Scientist: The starting design is a nanobody against an FxLYD domain-containing protein from Herbaspirillum.

The target sequence is: MKKISLLAAGMLLAIAAYAQQSDKVSVRDMGVAPGPAPQARYLVGTATNVTPGDLKTVILEFNLFDAQNAQVGNASAVTQNLAAGGAWKFQALTVQPFDHAKLARITAY

The nanobody sequence is: QVQLVESGGGLVQAEGSLRLSCLVSGDVPNIIFMGWYRQAPGKQREFVARILKGGFIDYADSVRGRFTISKDNSKKTLYLQMGSLQPEDTAVYYCRLISKRDYWGQGTQVTVSS

The two are predicted to dock like this:
Amino acid sequence: MKKISLLAAGMLLAIAAYAQQSDKVSVRDMGVAPGPAPQARYLVGTATNVTPGDLKTVILEFNLFDAQNAQVGNASAVTQNLAAGGAWKFQALTVQPFDHAKLARITAY
Amino acid sequence: QVQLVESGGGLVQAEGSLRLSCLVSGDVPNIIFMGWYRQAPGKQREFVARILKGGFIDYADSVRGRFTISKDNSKKTLYLQMGSLQPEDTAVYYCRLISKRDYWGQGTQVTVSS
């Protein structure tokens, strides 16, 4: 019996790697991690405050796409009080299947 | 007192290469990042590349794969190796250093002819 190679998990793990950058926040190491349920996975990565001051709020907004590049959903992550030069390991919960995700907007103030 | 001094700009033909340097004079504790920005005539200044504390590197999508940022801590110098240059890369390139203060250099002109 094939155990892991049968699952075609590679299609669900083919996540677009390029992160959007902003003047205030650097996003890197984006990926997909297991979530609290089989169909509820996390978009994960690291966001760094690249300003000399604290950020009161950082919001990351992601769009989710199928293999035909049609949008099938979205996800977001939020943190508060991110110190200057501080790094935030974010988790954005997704609740449906998708082929790839793109960081659509960074809001920071 | 901290100063950033850029050099290495000039005129180059399309598909050519240039290497920019940014010398940091003075002592700067607790650097968050060092990076390069550029401003083309009539446009707003835009991000090009940066190295964060810990060595992580960000690139603008328009330069990814063509430009390489690096630094030499012993020489207190930040570099931008620019390859496969295109006329759209024509701009004044500025060095930036973020710590508790936001420092900018005076800029160096890069002109790419077609």
């Amino acid at each position: 019996m094939k155990k892991i190679s049968l699952l075609a998990a590679g299609m669900l793990l083919a996540i677009a790697a390029y992160a959007q950058q902003s003047d205030k926040v650097s996003v890197r190491d984006m990926g997909v991690a297991p979530g609290p349920a089989p169909q509820a996975r996390y978009l994960v990565g690291t966001a760094t405050n690249v300003t000399p001051g604290d950020l009161k709020t950082v919001i990351l907004e992601f769009n989710l796409f199928d293999a035909q590049n049609a949008q099938v959903g979205n996800a977001s992550a939020v943190t508060q009080n991110l110190a200057a030069g501080g790094a935030w390991k974010f988790q954005a919960l997704t609740v449906q299947p998708f082929d790839h995700a793109k960081l659509a907007r960074i809001t920071a103030y | 007192q901290v100063q950033l001094v850029e050099s290495g700009g000039g005129l180059v033909q399309a598909e050519g290469s240039l290497r920019l340097s940014c010398l940091v004079s003075g002592d700067v504790p607790n650097i968050i990042f060092m990076g390069w920005y550029r401003q083309a005539p009539g446009k707003q200044r835009e991000f090009v590349a940066r190295i964060l504390k810990g060595g992580f590197i960000d690139y603008a999508d328009s330069v990814r794969g063509r430009f390489t940022i690096s630094k030499d801590n012993s020489k207190k110098t930040l570099y931008l190796q620019m390859g496969s240059l295109q006329p759209e890369d024509t701009a004044v390139y500025y060095c930036r250093l973020i710590s508790k203060r936001d420092y900018w250099g005076q800029g160096t002109q890069v002109t790419v002819s077609s």

How do they sit together?

Colleague: Every structure and outcome here is a computer prediction, with no assay behind it. Numbering runs sequentially along each chain, without an antibody scheme. In the binder's CDR1, I32 rests on target V50, A84 and G85, and F33 on V50. Framework F47 meets target Q21. In CDR2, R50 hydrogen-bonds to target Q21 and the S22 backbone, L52 covers S26, T48 and V50, F56 lies against R28, and D58 touches Q21 and hydrogen-bonds to S26. In CDR3, I98 sits on target T51 and P52.

Scientist: Changes always refer to the binder, and each round is compared with the parent sequence, the best so far. What do I32->L, F33->S and S99->G do?

Colleague: They are predicted to be harmful. Both CDR1 side chains on target V50 are altered, while glycine may loosen CDR3 near P52. No reliable pose emerges, so the cause is unclear.

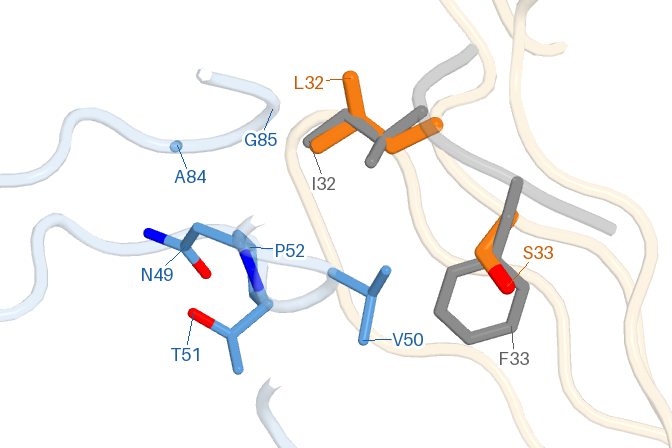
I32->L and F33->S are shown near target V50, A84 and G85, with old side chains gray, new ones orange and target residues blue. Each close-up shows one of several predicted models, with close polar atoms joined by dashes; the discussion ignores those that don't recur across predictions.

Scientist: What about I32->P with F56->L?

Colleague: The calculation disfavors the pair and cannot place the binder with confidence. Proline could constrain the loop facing target V50, and leucine lacks the flat ring that lies against target R28.

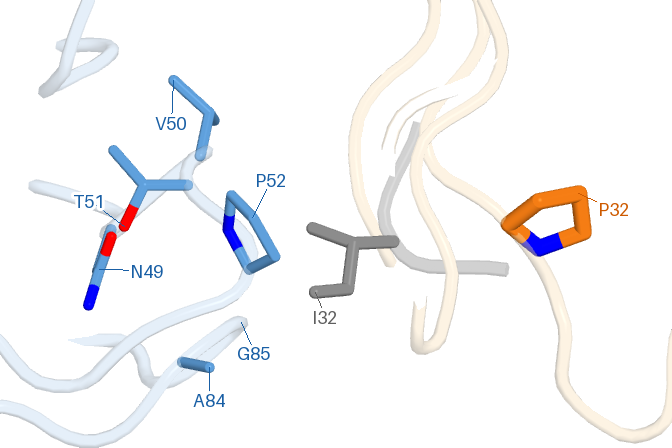
I32->P is shown by target V50, A84 and G85, with the variant laid onto the earlier pose.

Scientist: And L52->I, D58->A and S99->R?

Colleague: Predicted affinity is lower, with no dependable pose. Alanine cannot make D58's hydrogen bond to target S26, isoleucine branches differently over T48 and V50, and arginine adds charge near P52. Any could contribute.

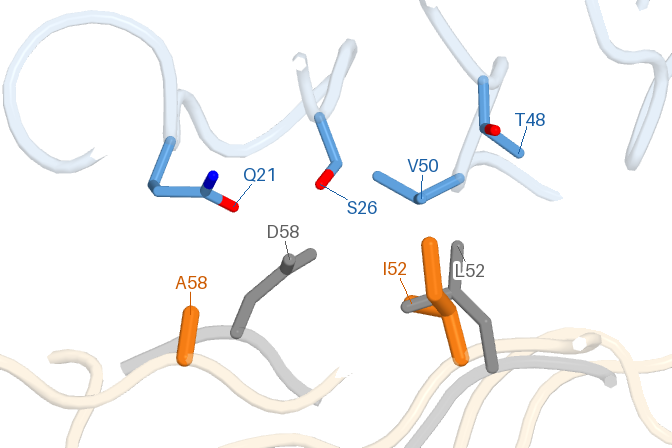
L52->I and D58->A appear with target Q21, S26, T48 and V50.

Scientist: Suppose we take D58->L, I98->R and K100->R.

Colleague: That set is predicted to be harmful, and the placement is uncertain. It removes a hydrogen-bond partner for target S26 and puts a charged side chain where a hydrocarbon covers T51 and P52. K100 only grazes P52 in the parent sequence.

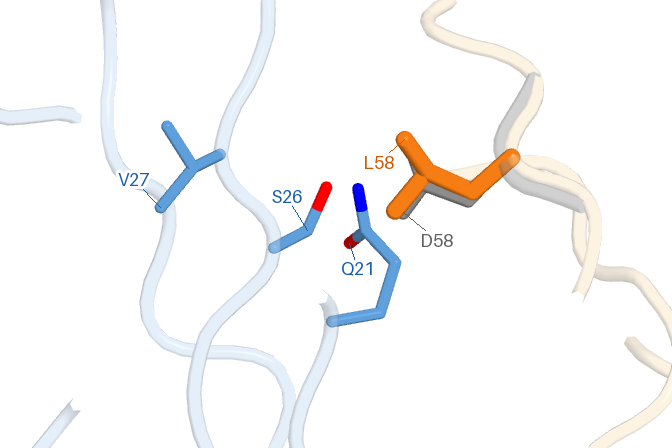
D58->L is shown beside target Q21, S26 and V27, with the variant overlaid on the earlier pose.

Scientist: How do I32->M and F56->Y fare?

Colleague: They are disfavored by the calculation. Flexible methionine may fit target V50, A84 and G85 less well, while tyrosine keeps a ring for R28. Without a trustworthy pose, that is a guess.

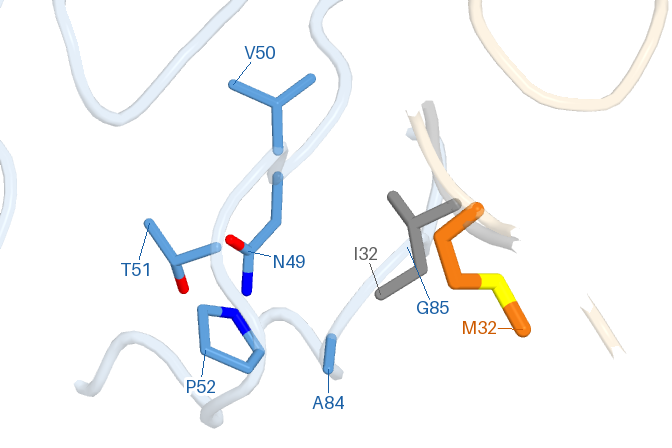
I32->M is shown near target V50, A84 and G85, with the variant superimposed on the earlier pose.

Scientist: What happens with R50->Q and S99->Y?

Colleague: Predicted affinity drops, and the binder's position is unresolved. Shorter, neutral glutamine may not replace arginine's hydrogen bonds to target Q21 and S22, though the added bulk near P52 could also matter. The starting design remains the parent sequence.

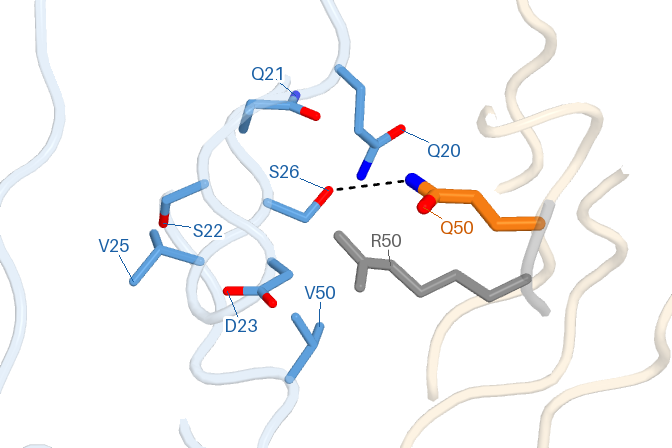
R50->Q appears among target Q21, S22, D23 and S26.

Scientist: How about F56->Y with I98->V?

Colleague: This pair is predicted to be helpful, and both enter the parent sequence. Tyrosine still lies against target R28, and the smaller valine still covers T51 and P52. The partners are unchanged, so the contacts don't explain the gain.

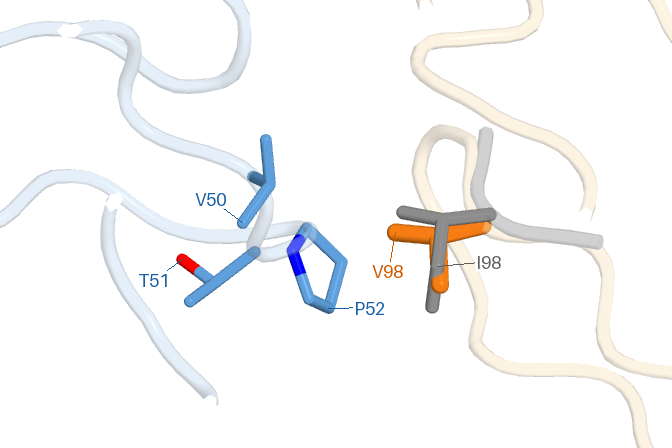
I98->V is shown against target V50, T51 and P52.

Scientist: From there, what of K53->R, Y56->L and V98->I?

Colleague: Predicted affinity is far lower, and no convincing pose remains. The ring on target R28 is gone, and the larger isoleucine returns to the position facing T51 and P52. K53 has no steady contact to lose. The parent sequence stays.

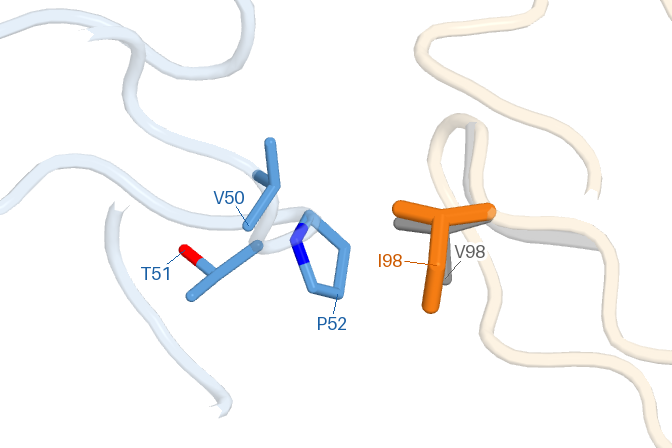
V98->I is shown near target V50, T51 and P52.

Scientist: And K100->S with D102->Y in CDR3?

Colleague: They are predicted to be harmless, but bring no clear gain and aren't kept. Tyrosine settles on target P52, which aspartate only brushes, and position 100 stays at the fringe. An added contact need not improve a design.

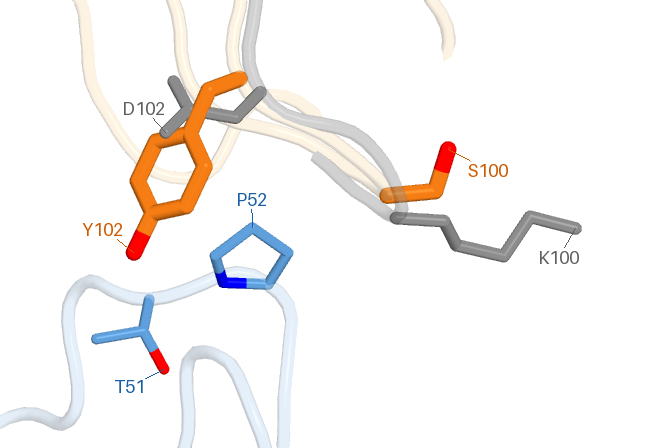
D102->Y and K100->S appear beside target T51 and P52.

Scientist: What if D102->Y comes with K53->R and G54->D?

Colleague: The calculation favors this, and all three are carried forward. D54 forms a salt bridge with target R28, where glycine has no steady contact. R53 skims G85, and Y102 lies on P52. Since Y102 brings no net gain in the previous round, the charge pair is a plausible cause, though it isn't isolated.

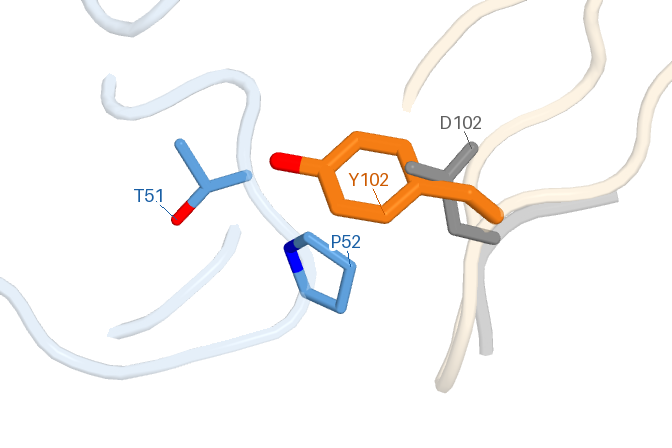
D102->Y is shown with target T51 and P52.

Scientist: What do F33->A and Y56->F do?

Colleague: Predicted affinity is much higher, and both join the parent sequence. Alanine gives up most of the contact with target V50. F56 stays on R28 but loses tyrosine's hydrogen bond to target K2. Meanwhile, binder Y37 gains a hydrogen bond to target D23, and binder R50 bonds to the V25 backbone and rests on S26. Removing bulk at 33 may let this face seat better, but the two changes share the credit.

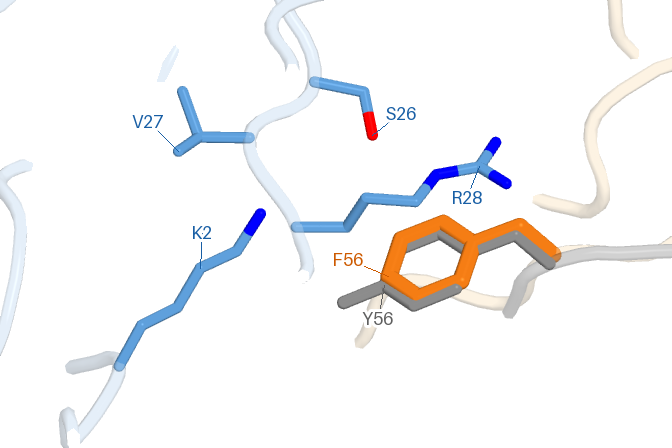
Y56->F is shown with target K2, S26, V27 and R28.

Scientist: What about I32->F, R50->L and D54->H?

Colleague: These are strongly disfavored, and the pose shifts. F32 spreads onto target T51 and P52, but L50 loses the backbone hydrogen bonds to S22 and V25, and H54 loses the salt bridge to R28. Binder Y37 lets go of D23, L52 leaves S26 and T48 as F56 moves onto them, and binder R64 comes near the like-charged R28. The new packing apparently cannot repay those losses.

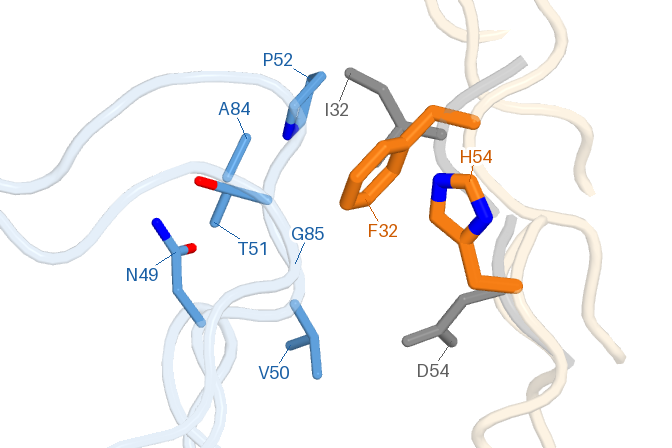
I32->F and D54->H are shown with target V50, T51, P52, A84 and G85, the old binder laid onto the new pose.

Scientist: And R96->A with K100->M?

Colleague: They are predicted to be harmful. In the parent sequence, R96 in CDR3 forms a salt bridge with target D23, which alanine cannot do. Binder F47 moves against D23, but Y37 loses its bond there and Y102 leaves T51. Position 100 still just grazes P52, so the missing charge is the likelier cause.

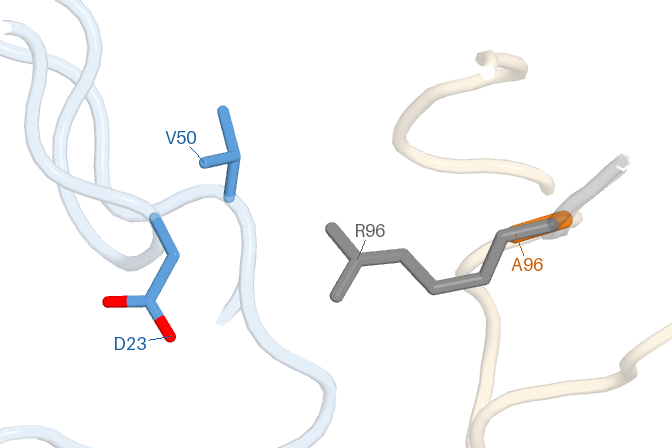
R96->A appears with target D23 and V50.

Scientist: How do R50->K, F56->L and V98->I come out?

Colleague: Predicted affinity falls sharply. Lysine keeps the charge but not the bonds to the target's S22 and V25 backbone, suggesting that arginine's broad, forked tip matters. L56 and I98 keep their partners, and R53 gains a bond to the G85 backbone. However, binder L52 and D58 both lose target S26, and Y102 loses T51.

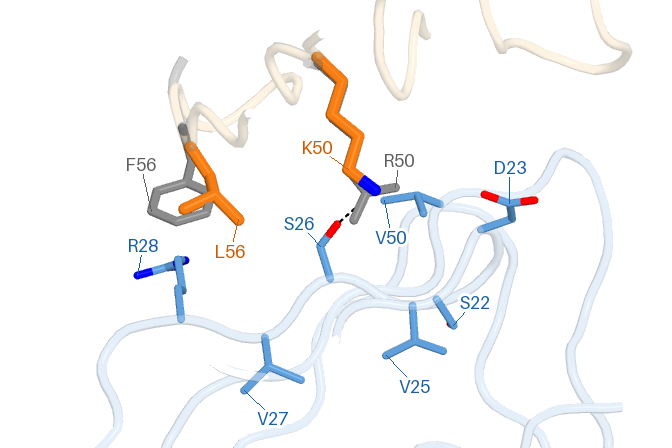
R50->K and F56->L are shown along target S22, V25, S26, R28 and V50.

Scientist: What of F56->Y with Y102->D?

Colleague: The calculation disfavors them. Y56 still rests on target R28, while D102 keeps P52 but not T51. Binder Y37 and R96 also lose their bonds to target D23. The ring at 102 may help steady the interface, though the hydroxyl at 56 could share the blame.

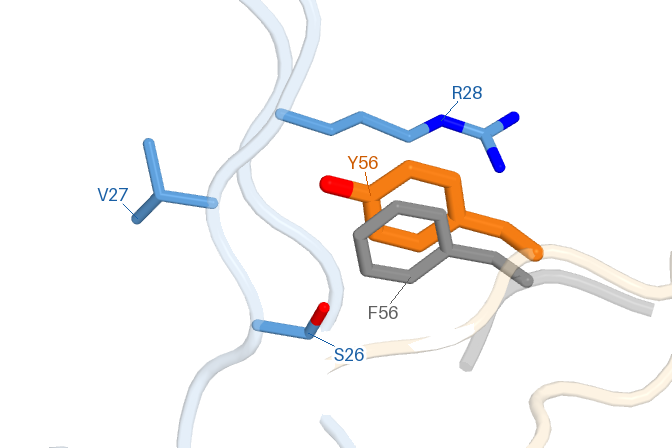
F56->Y appears beside target S26, V27 and R28.

Scientist: Suppose we pair F56->V with R96->K.

Colleague: Predicted affinity is lower. Valine still touches target R28 but offers no aromatic face to its charged group. Lysine, although positive, fails to hold the salt bridge to target D23, perhaps because its reach is shorter.

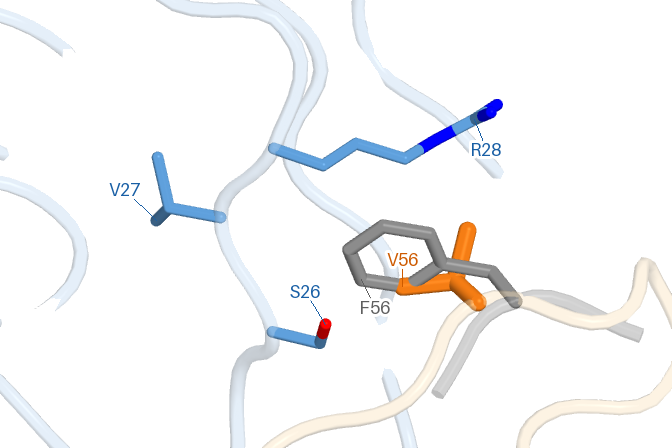
F56->V is shown next to target S26, V27 and R28.

Scientist: And R96->K with I32->T?

Colleague: That combination is predicted to be harmful. K96 only brushes target D23. The smaller, more polar threonine makes faint contact with N49, V50 and G85, where isoleucine sits firmly on V50, A84 and G85.

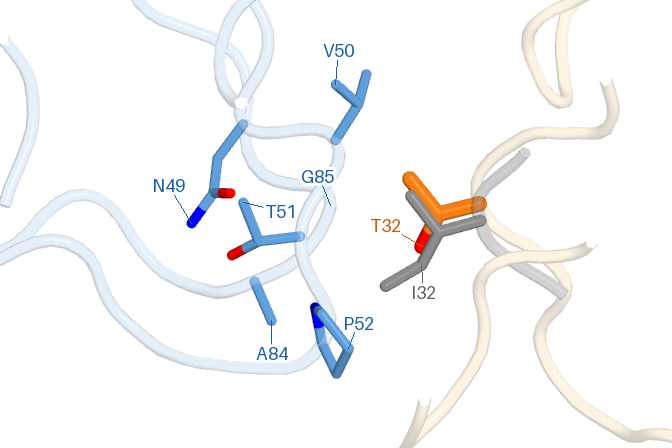
I32->T is shown with target N49, V50, A84 and G85.

Scientist: What happens with I32->L and D54->Q?

Colleague: They are disfavored by the calculation. Leucine keeps target A84 and G85 but misses V50, so branching may matter even at equal size. Neutral glutamine gives up the salt bridge to R28 and merely skims G85.

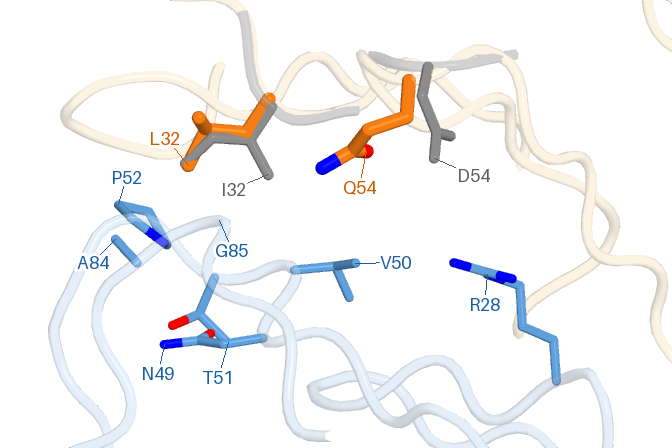
I32->L and D54->Q appear with target R28, V50, A84 and G85.

Scientist: How about I32->N, L52->V and K100->P?

Colleague: Predicted affinity goes down. N32 hydrogen-bonds to the target's T51 backbone and keeps G85, but leaves V50 and A84. The shorter V52 no longer reaches S26, and P100 remains peripheral. Binder A33 closes on V50, while R50 loses S26 and Y102 loses T51. The new bond seems not to offset the lost packing.

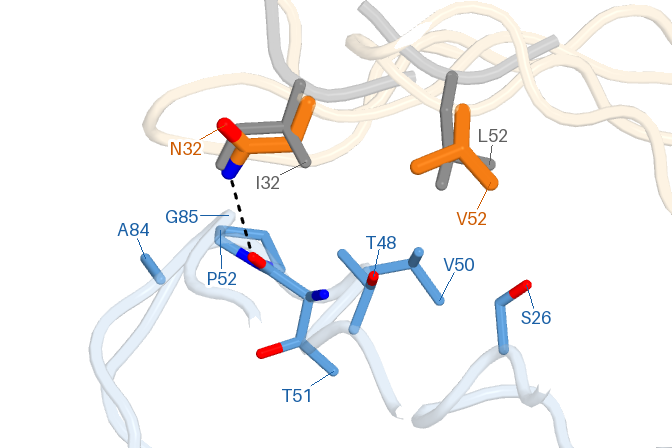
I32->N and L52->V are shown with target S26, T48, V50, T51 and G85.

Scientist: So which design is best overall?

Colleague: The parent sequence carrying F33->A, K53->R, G54->D, I98->V and D102->Y, with position 56 back at phenylalanine. The calculation favors it far above the start and models its interface confidently.

Its sequence is: QVQLVESGGGLVQAEGSLRLSCLVSGDVPNIIAMGWYRQAPGKQREFVARILRDGFIDYADSVRGRFTISKDNSKKTLYLQMGSLQPEDTAVYYCRLVSKRYYWGQGTQVTVSS

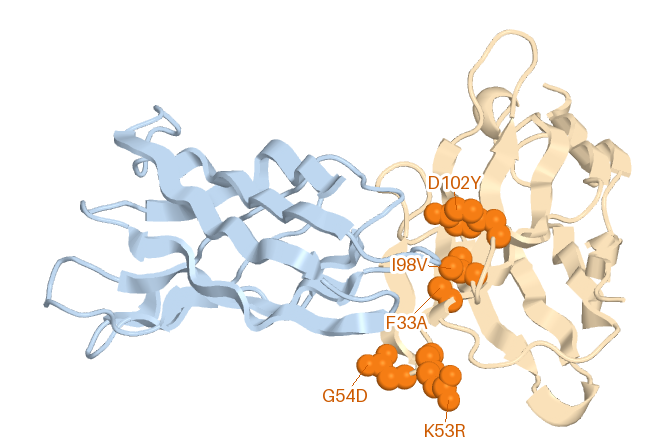
The whole final complex shows the target in pale blue, the binder in pale orange and side chains that differ from the start as orange spheres.

Scientist: What does this target want from a binder?

Colleague: The predictions favor polar partners along the target's S22 to R28 stretch. Binder R96 and Y37 hold D23, R50 bonds to the S22 and V25 backbone, D58 bonds to S26, and R28 gets an acid at 54 and a ring at 56.

Elsewhere they favor well-fitted nonpolar packing: binder I32 on target V50, A84 and G85, L52 on S26, T48 and V50, and V98 and Y102 on T51 and P52, with a small residue at 33.

They discourage replacing arginine at 50 or 96, even with lysine, removing the acids at 54 and 58, losing the ring at 56, or reshaping 32 and 52. Every round combines changes, so these predicted preferences are firmer as a pattern than at any single position.